# Editing a nanobody against a GIY-YIG domain-containing protein

Our target is a GIY-YIG domain-containing protein from Bacillaceae: MIQEFQTPPAHHLYYAIFLLIEKECEVEIGKLGTYSFQRGVYVYVGSAKRNLKKRIERHICIEKKKRWHMDYIRPYGTILKIITYDDSLSECELAGKFIAKGKILVPRMGSSDCKCPSHFIYLGTPALPLTDEYIKSFNYK

Our starting nanobody, numbered sequentially rather than by an antibody scheme, is: QLQLVESGGGLVQAGGSMRLSCAASRNIDDAVVGWHRQAPGKQRELVAKILDGSTYYADSVKGRFTISRDNTKNTVYLQMNSLKVEDTAVYYCAAFDLESGEEYWGQGTQVTVSS

Co-folded model of the target and the binder:
């Protein structure tokens, strides 16, 4: 199936990328150090005031010059879904909702420009076996 | 709380067809939904799963089973064709909600394929 990335609504500023890590790995996350990542579903929260679609397309791509913390973990996982959000919550408020339900394994990952503890959150390891199929969709929140 | 209720199981002759339903008590648009089965004396195994329009099937059921969803009814279906005796199992519906990180399971429905 050809995977097409639709243009997000114009007023959407924030995104959540749900990443499946299918097997335990140890990864150096830029200057943050080396961390172990258990098998499971993770979410990366970010924002782009301009050209949100292009920012997300860059995160989807595996082969790229590494610039963001997400770039370091991206090769180890499969993107399950992408949700974009309007500005009713800030980026940090959105991350906070995931933090309340999950765990932070890498402090300050993706949050170097804000006060959030992290923008990369472990959500859980479901008993439901996960797919290696790449899935791209938008949900309006 | 999300509740999942399976239905549609029963007794069927080999070569026959059956459709299972998994009705969710609320919206499951952002959930990975799958069907699992457990035959007597065997480990539970994934049969099929769906997220949005993307599907996956275990090799043992490819070409015979089809998973689909109707978001207006919060229901996921498993159409099972060309049934074999080895398809006999309890079939479970499961959902992993991406936004909450929570996993839910139904109570299961028995499928028995007689020769």
């Amino acid at each position: 199936m050809i995977q097409e990335f639709q243009t997000p609504p114009a007023h959407h500023l924030y995104y959540a990328i749900f990443l499946l890590i299918e097997k335990e790995c140890e990864v150096e996350i830029g200057k943050l150090g080396t961390y172990s990542f258990q098998r499971g579903v993770y979410v990366y929260v970010g924002s782009a005031k301009r050209n949100l679609k292009k920012r997300i397309e860059r995160h989807i791509c595996i082969e790229k010059k590494k610039r963001w913390h997400m770039d370091y973990i991206r090769p180890y996982g499969t993107i399950l879904k992408i949700i974009t959000y309007d500005d009713s919550l800030s980026e940090c408020e959105l991350a906070g909702k995931f933090i309340a339900k999950g765990k932070i394994l890498v402090p300050r990952m993706g949050s170097s420009d804000c006060k959030c503890p992290s923008h990369f959150i472990y959500l859980g390891t479901p008993a439901l076996p996960l797919t290696d199929e790449y899935i791209k969709s938008f949900n309006y929140k | 709380q999300l509740q999942l209720v399976e239905s549609g199981g029963g007794l069927v002759q080999a070569g026959g067809s059956m459709r299972l339903s998994c009705a969710a008590s609320r919206n499951i648009d952002d959930a990975v939904v799958g069907w699992h089965r457990q035959a007597p004396g065997k480990q539970r195994e994934l049969v099929a799963k769906i997220l949005d329009g993307s599907t996956y099937y275990a090799d043992s059921v490819k070409g015979r089973f089809t998973i689909s969803r109707d978001n207006t009814k919060n229901t996921v279906y498993l159409q099972m064709n060309s049934l074999k005796v080895e398809d006999t199992a309890v079939y479970y519906c499961a959902a992993f909600d991406l936004e909450s990180g929570e996993e839910y399971w139904g109570q299961g429905t028995q499928v028995t394929v007689s020769s």

The structures and binding outcomes here are all model predictions, so experiments might tell a different story.

## Trial 1

We begin with serine 54 to tyrosine in CDR2, plus glutamate 99 to alanine and glutamate 103 to aspartate in CDR3. This variant is predicted to be a far weaker binder than the starting design.

At the start, Ser54 rests against the target's Ile135. Glu99 hydrogen-bonds to target Tyr85 and forms a salt bridge with Lys141, while Glu103 hydrogen-bonds to the target backbone at Ala127 and Leu128. Alanine has no carboxylate, and aspartate has less reach. Either could matter, but the variant cannot be placed reliably, so its contacts are unknown.

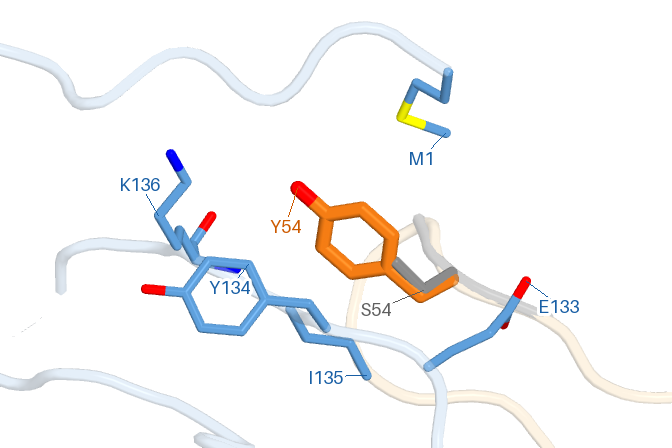
Serine 54 to tyrosine, overlaid on the earlier pose, has the old side chain in gray, the new in orange, and target residues including Tyr134, Ile135 and Lys136 in blue. Only one of the repeated predictions is pictured each time, with dashes for its possible hydrogen bonds; the text goes by what most predictions agree on, which may be fewer bonds.

## Trial 2

Next is glycine 34 to proline in CDR1. Modeling suggests that this edit greatly loosens binding relative to the start.

Gly34 has no consistent contact with the target, and the variant has no dependable placement, so contacts don't explain this. Proline restricts the backbone and removes an amide hydrogen, which may disturb the nanobody's own fold.

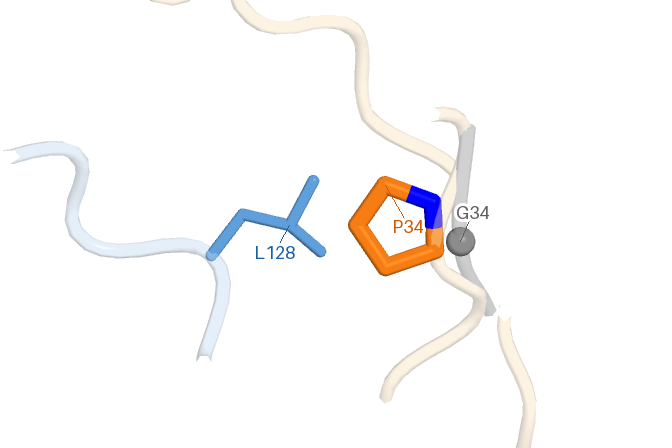
Glycine 34 to proline is overlaid on the earlier pose, with target Leu128.

## Trial 3

Now take glycine 101 to phenylalanine in CDR3. Against the starting design, this variant loses heavily on predicted affinity.

Gly101 only grazes the target's Leu123. Where the ring would go is uncertain, but it may be too bulky for this part of the loop.

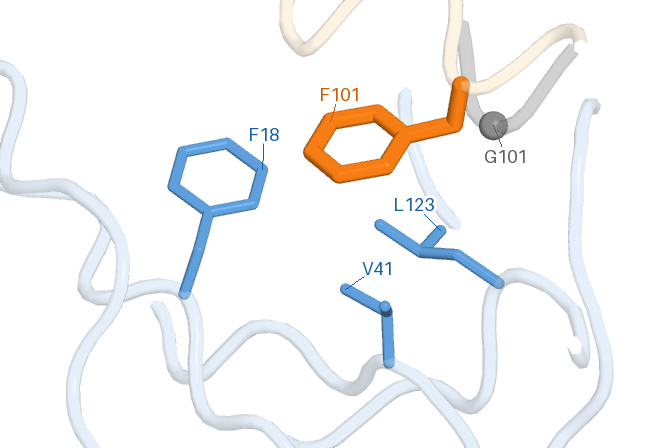
Glycine 101 to phenylalanine appears with target Phe18, Val41 and Leu123.

## Trial 4

Here we have leucine 51 to phenylalanine and serine 54 to tryptophan in CDR2, with alanine 94 to isoleucine in CDR3. The result is expected to be a much weaker binder than the start.

Leu51 nestles against target Leu80, Lys81 and Ile135, Ser54 shares Ile135, and Ala94 brushes target Leu128. Every replacement is larger, and no convincing complex emerges. Crowding is plausible, though we can't say where.

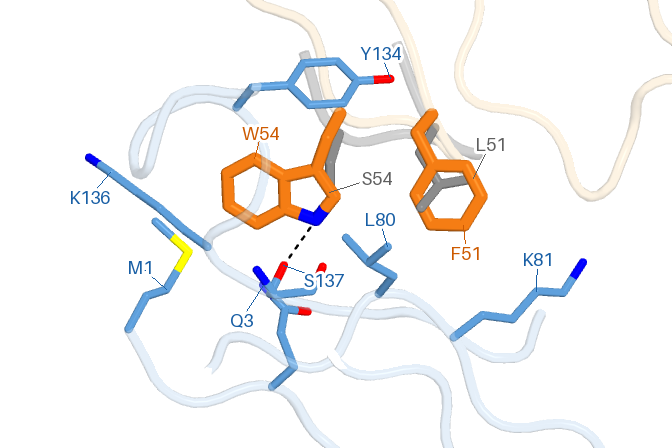
Serine 54 to tryptophan and leucine 51 to phenylalanine appear with target Leu80, Lys81, Tyr134 and Lys136.

## Trial 5

This trial combines aspartate 30 to glutamine in CDR1, serine 54 to asparagine, and glutamate 103 to alanine. The model suggests that they loosen binding sharply versus the start.

Asp30 forms salt bridges with target Lys81 and Lys141, which neutral glutamine cannot do. Alanine, likewise, cannot replace Glu103's carboxylate against the target backbone. With the variant's position unresolved, we can't apportion the loss.

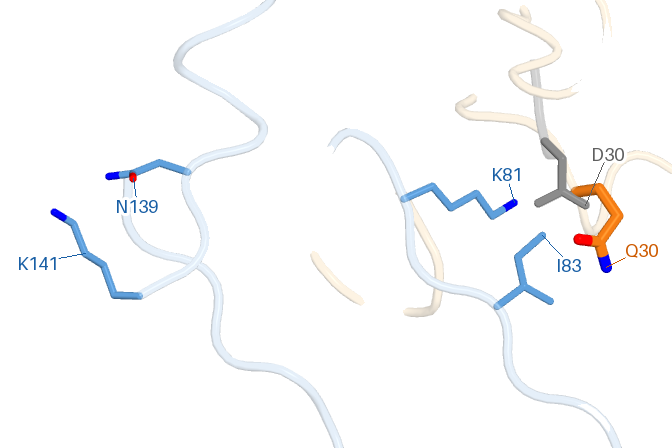
Aspartate 30 to glutamine is shown with target Lys81, Ile83, Asn139 and Lys141.

## Trial 6

Consider aspartate 29 to asparagine and aspartate 30 to asparagine in CDR1, with serine 100 to alanine in CDR3. Against the start, this variant wins on predicted affinity, and all three edits carry forward.

Asn29 keeps a backbone hydrogen bond to target Lys81. Position 30 gives up its salt bridges and its bond to target Asn139, instead hydrogen-bonding to Lys81 and leaning on Ile83. Ala100, like the serine, just skims target Lys101, and the binder's Asp52 loses a hydrogen bond to target Ser137. Notice that the charge at position 30 seems dispensable, although no single edit can claim the gain.

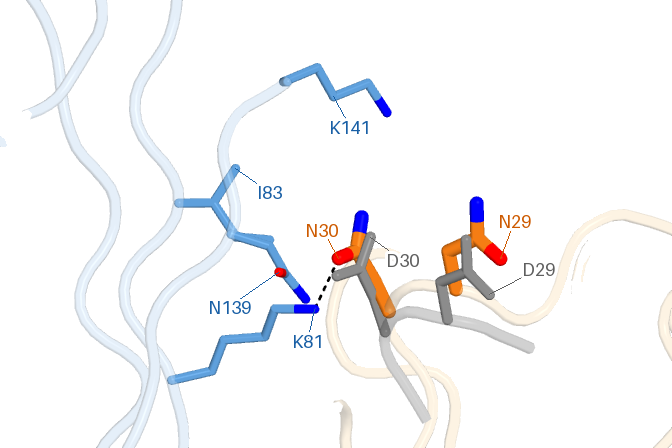
Aspartate 29 to asparagine and aspartate 30 to asparagine appear with target Lys81, Ile83, Asn139 and Lys141.

## Trial 7

Next come tyrosine 56 to glutamate in CDR2, and phenylalanine 96 to histidine and leucine 98 to isoleucine in CDR3. As a variant of the best design so far, this is predicted to be a far weaker binder.

Tyr56 has no steady partner here, but Phe96 lies against target Val41 and Pro126, and Leu98 against target Phe18 and Lys81. Polar histidine or beta-branched isoleucine may suit this largely greasy surface poorly, though we have no trustworthy pose to check.

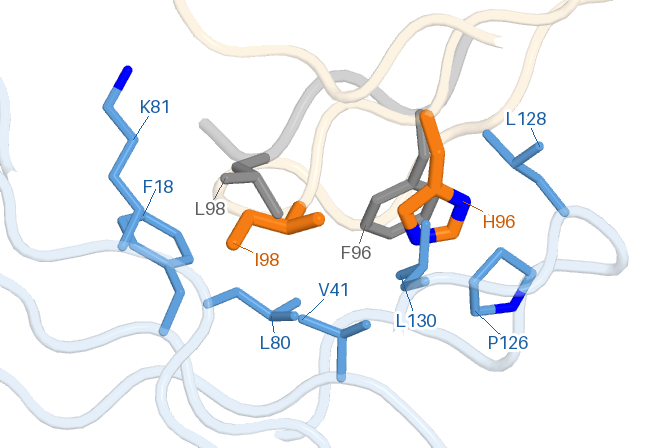
Leucine 98 to isoleucine and phenylalanine 96 to histidine are overlaid on the earlier pose, with target Phe18, Val41, Lys81 and Pro126.

## Trial 8

Within CDR3, we have phenylalanine 96 to tyrosine, leucine 98 to phenylalanine, and glycine 101 to alanine. The modeled complex suggests that these tighten binding versus the best design so far, so all three stay.

Tyr96 keeps target Pro126 but lets go of Val41. The binder's Phe98 reaches target Leu80 as well as Phe18 and Lys81, and Ala101 settles against target Lys101 and Leu123. Glu99 also gains packing against target Tyr85. Fuller nonpolar contact may outweigh what is lost: target Lys81 no longer hydrogen-bonds to the binder's Asn29 and Asn30 or rests against its Leu51.

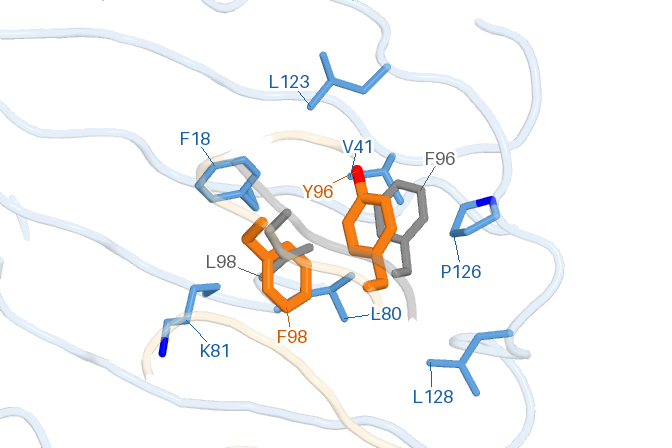
Leucine 98 to phenylalanine and phenylalanine 96 to tyrosine appear with target Phe18, Val41, Leu80, Lys81 and Pro126.

## Trial 9

Now comes asparagine 29 to aspartate. Against the best design so far, this variant roughly ties on predicted affinity, and Asn29 stays.

Either residue makes only glancing contact with target Lys81 and Asn139, which may be why charge matters little here. Glu99's packing against target Tyr85 drops away without evident cost.

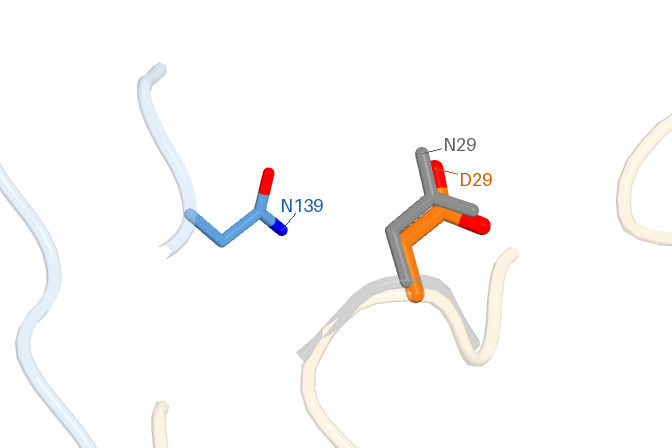
Asparagine 29 to aspartate is shown with target Asn139.

## Trial 10

Take aspartate 52 to arginine in CDR2, with phenylalanine 98 to histidine and glutamate 103 to aspartate. This variant is computed to be a much weaker binder than the best design so far.

Asp52 forms a salt bridge with target Lys81, so arginine could turn attraction into repulsion. Histidine also makes position 98 more polar, and Asp103 may fall short of the target backbone. Without a reliable complex, all three remain suspects.

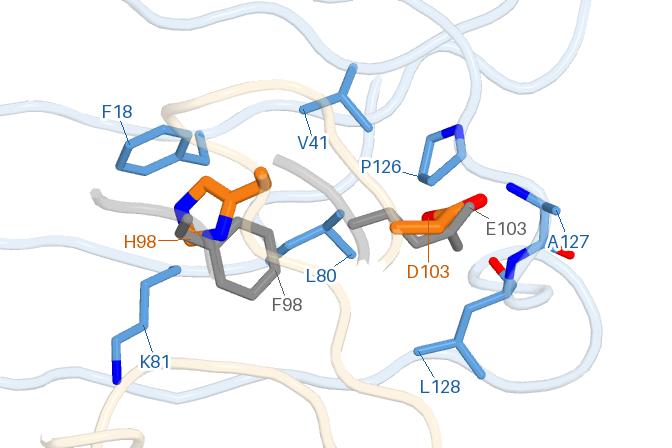
Phenylalanine 98 to histidine and glutamate 103 to aspartate are overlaid on the earlier pose, with target Phe18, Leu80, Ala127 and Leu128.

## Trial 11

Here is glutamate 99 to phenylalanine on its own. The modeled complex suggests that it greatly loosens binding versus the best design so far.

By now, Glu99 hydrogen-bonds to target Tyr85 and pairs with target Lys97 and Lys141. Phenylalanine merely brushes target Lys81, Ile83 and Tyr85, and the nanobody shifts position. Because this edit stands alone, it is our clearest sign that the site favors a carboxylate over a nonpolar ring.

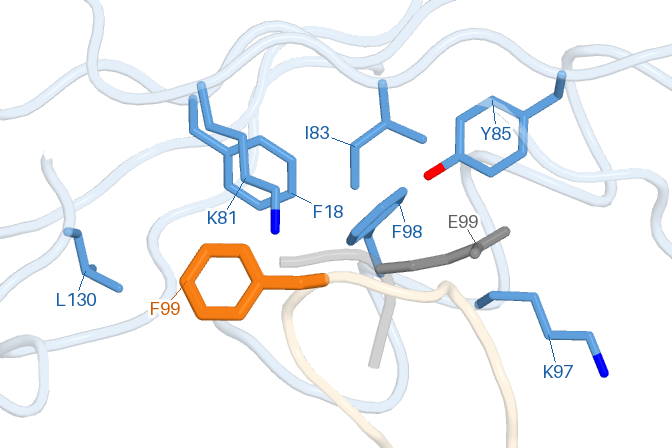
Glutamate 99 to phenylalanine appears with target Lys81, Ile83, Tyr85 and Lys97.

## Trial 12

We move to aspartate 52 to arginine, phenylalanine 98 to histidine, and glutamate 99 to alanine. Against the best design so far, this variant loses by a wide margin on predicted affinity.

Two acids facing target lysines disappear, along with the phenyl ring against target Phe18, and no clear binding arrangement remains. Trial 10 shares the first two edits, so they may suffice for the loss, but neither is tested alone.

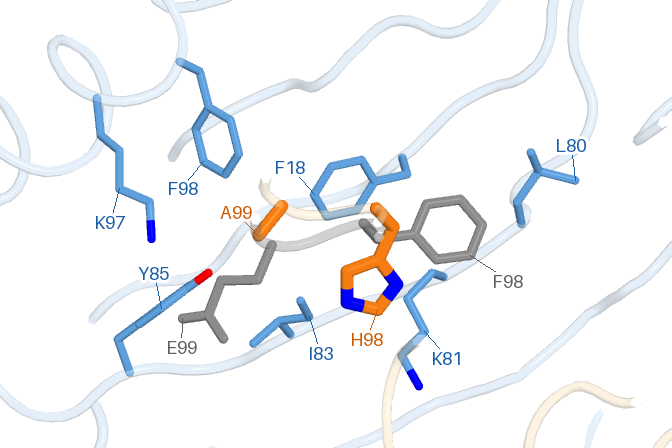
Phenylalanine 98 to histidine and glutamate 99 to alanine are overlaid on the earlier pose, with target Phe18, Leu80, Tyr85 and Lys97.

## Trial 13

Next are asparagine 30 to serine, tyrosine 96 to arginine, and glutamate 99 to aspartate. Modeling suggests far looser binding than for the best design so far.

Serine offers less surface to target Lys81 and Ile83, arginine brings charge toward target Pro126, and aspartate shortens the reach to target Tyr85. Any of these could contribute, but the variant's placement is too uncertain to tell.

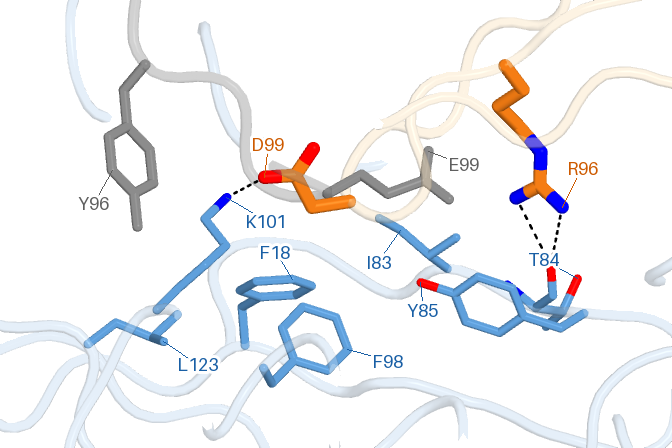
Glutamate 99 to aspartate and tyrosine 96 to arginine appear with target Phe18, Ile83, Tyr85 and Leu123.

## Trial 14

This time we have aspartate 52 to glutamate, glutamate 99 to phenylalanine, and glutamate 103 to aspartate. Versus the best design so far, the model suggests that they loosen binding greatly.

We get no credible pose. Phe99 is costly alone in trial 11 and could explain this, so we learn little about the two changes in acid length.

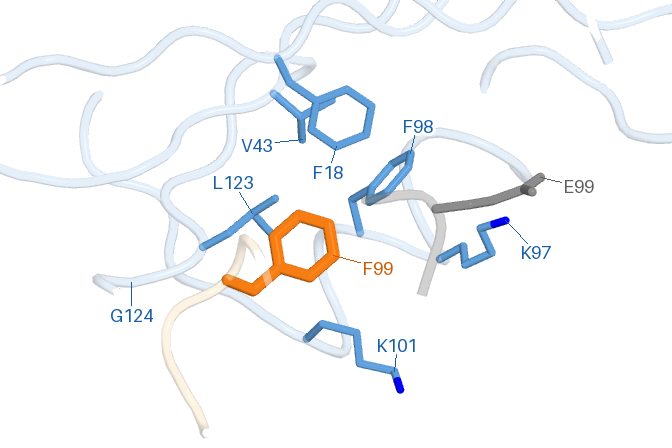
Glutamate 99 to phenylalanine is overlaid on the earlier pose, with target Phe18, Lys97, Phe98 and Lys101.

## Trial 15

Turn to lysine 49 to aspartate in CDR2. Against the best design so far, this variant wins on predicted affinity and takes its place.

Lys49 hydrogen-bonds to the backbone of target Pro129, whereas Asp49 scarcely reaches target Tyr134, so the local contacts don't explain the gain. But look at the framework: His36 gains contact with target Pro129, and Trp105 with target Leu128. Removing the long, positive lysine may let that face settle closer, even though Glu99 loses its salt bridge to target Lys97.

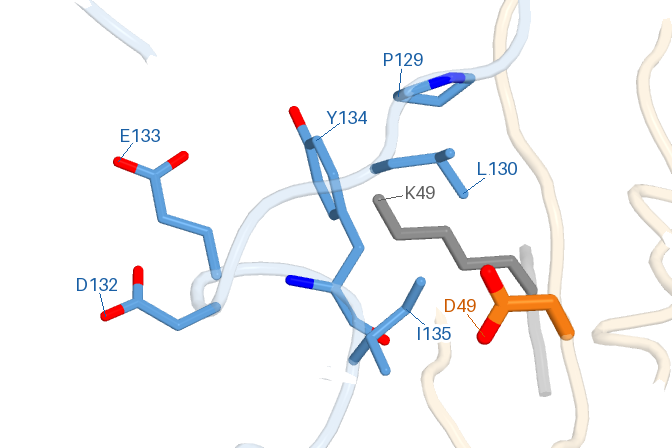
Lysine 49 to aspartate appears with target Pro129, Leu130, Glu133 and Tyr134.

## Trial 16

Now consider asparagine 30 to phenylalanine, aspartate 49 to isoleucine, and, in CDR3, glutamate 102 to aspartate. This variant is predicted to be about as effective a binder as the best design so far, and it isn't kept.

Phe30 holds target Ile83 but not Lys81, Ile49 lies against target Pro129 and Tyr134, and Asp102 preserves a salt bridge with target Lys101. Packing gains and losses elsewhere may cancel. The tie fits the idea that losing Lys49 matters more than gaining an acid.

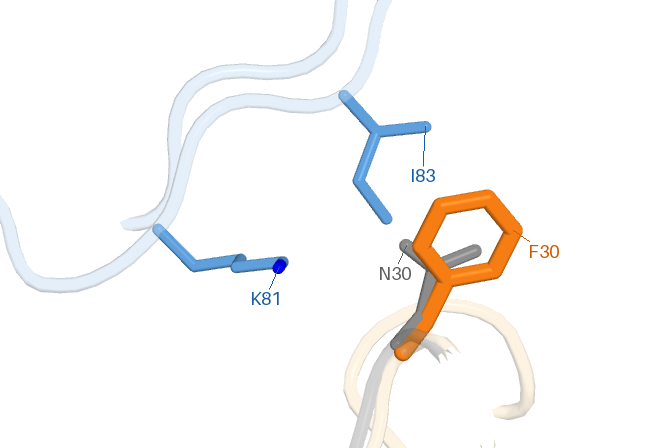
Asparagine 30 to phenylalanine is shown with target Lys81 and Ile83.

## Trial 17

Here the edit is phenylalanine 98 to leucine. The modeled complex suggests that it loosens binding versus the best design so far, so phenylalanine stays.

Both side chains meet target Phe18, Leu80 and Lys81, but the broader ring probably covers them better. Other contacts rearrange too: Asp49 gains a hydrogen bond to target Tyr134, while Glu102 loses its salt bridge to target Lys101.

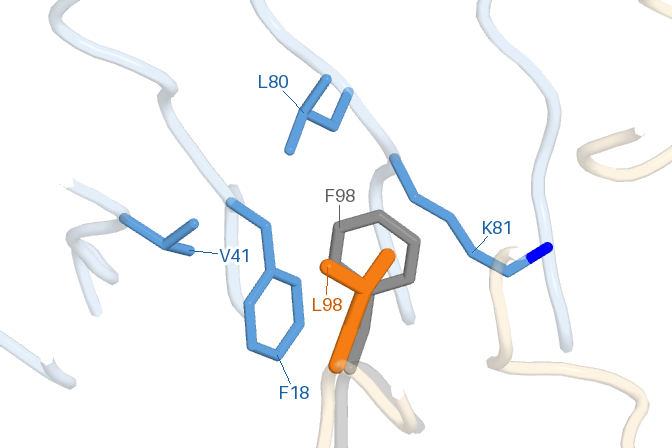
Phenylalanine 98 to leucine appears with target Phe18, Val41, Leu80 and Lys81.

## What this target wants

The overall best design comes from trial 15 and is predicted to bind far better than the start, with a confidently modeled interface. It carries Asn29, Asn30, Asp49, Tyr96, Phe98, Ala100 and Ala101.

Its sequence is: QLQLVESGGGLVQAGGSMRLSCAASRNINNAVVGWHRQAPGKQRELVADILDGSTYYADSVKGRFTISRDNTKNTVYLQMNSLKVEDTAVYYCAAYDFEAAEEYWGQGTQVTVSS

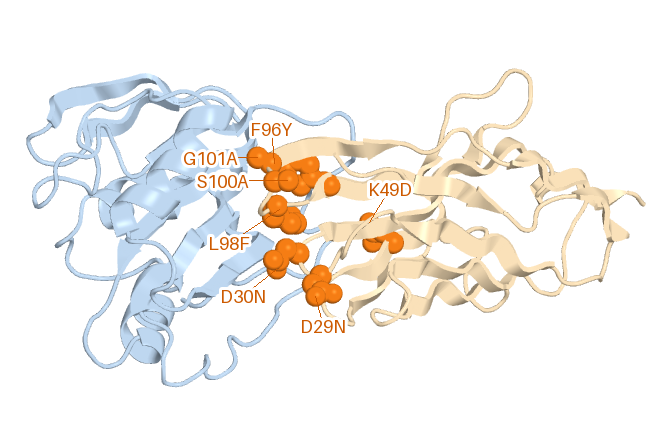
The whole final complex shows the target in pale blue and the binder in pale orange, with side chains that differ from the start as orange spheres.

So what do the predictions favor? CDR3 carries much of the interface. The clearest preferences are phenylalanine over leucine at position 98, against target Phe18, Leu80 and Lys81, and glutamate over phenylalanine at 99, beside target Tyr85. With less certainty, since the edits come in groups, they favor phenylalanine or tyrosine at 96 against target Pro126, and glutamate at 103 for the target backbone at Ala127 and Leu128. Position 101 appears to need something small.

Outside CDR3, the predictions favor replacing Lys49 and, more tentatively, keeping Asp52 paired with target Lys81. Framework residues His36, Leu46 and Trp105 support the target loop around Leu128 and Pro129, while binder positions 29 and 30 seem to need no charge.

The predictions argue against proline at 34 and phenylalanine at 99 or 101. They also disfavor combinations that enlarge positions 51, 54 and 94 together, or that put histidine or arginine in place of the hydrophobic residues of CDR3.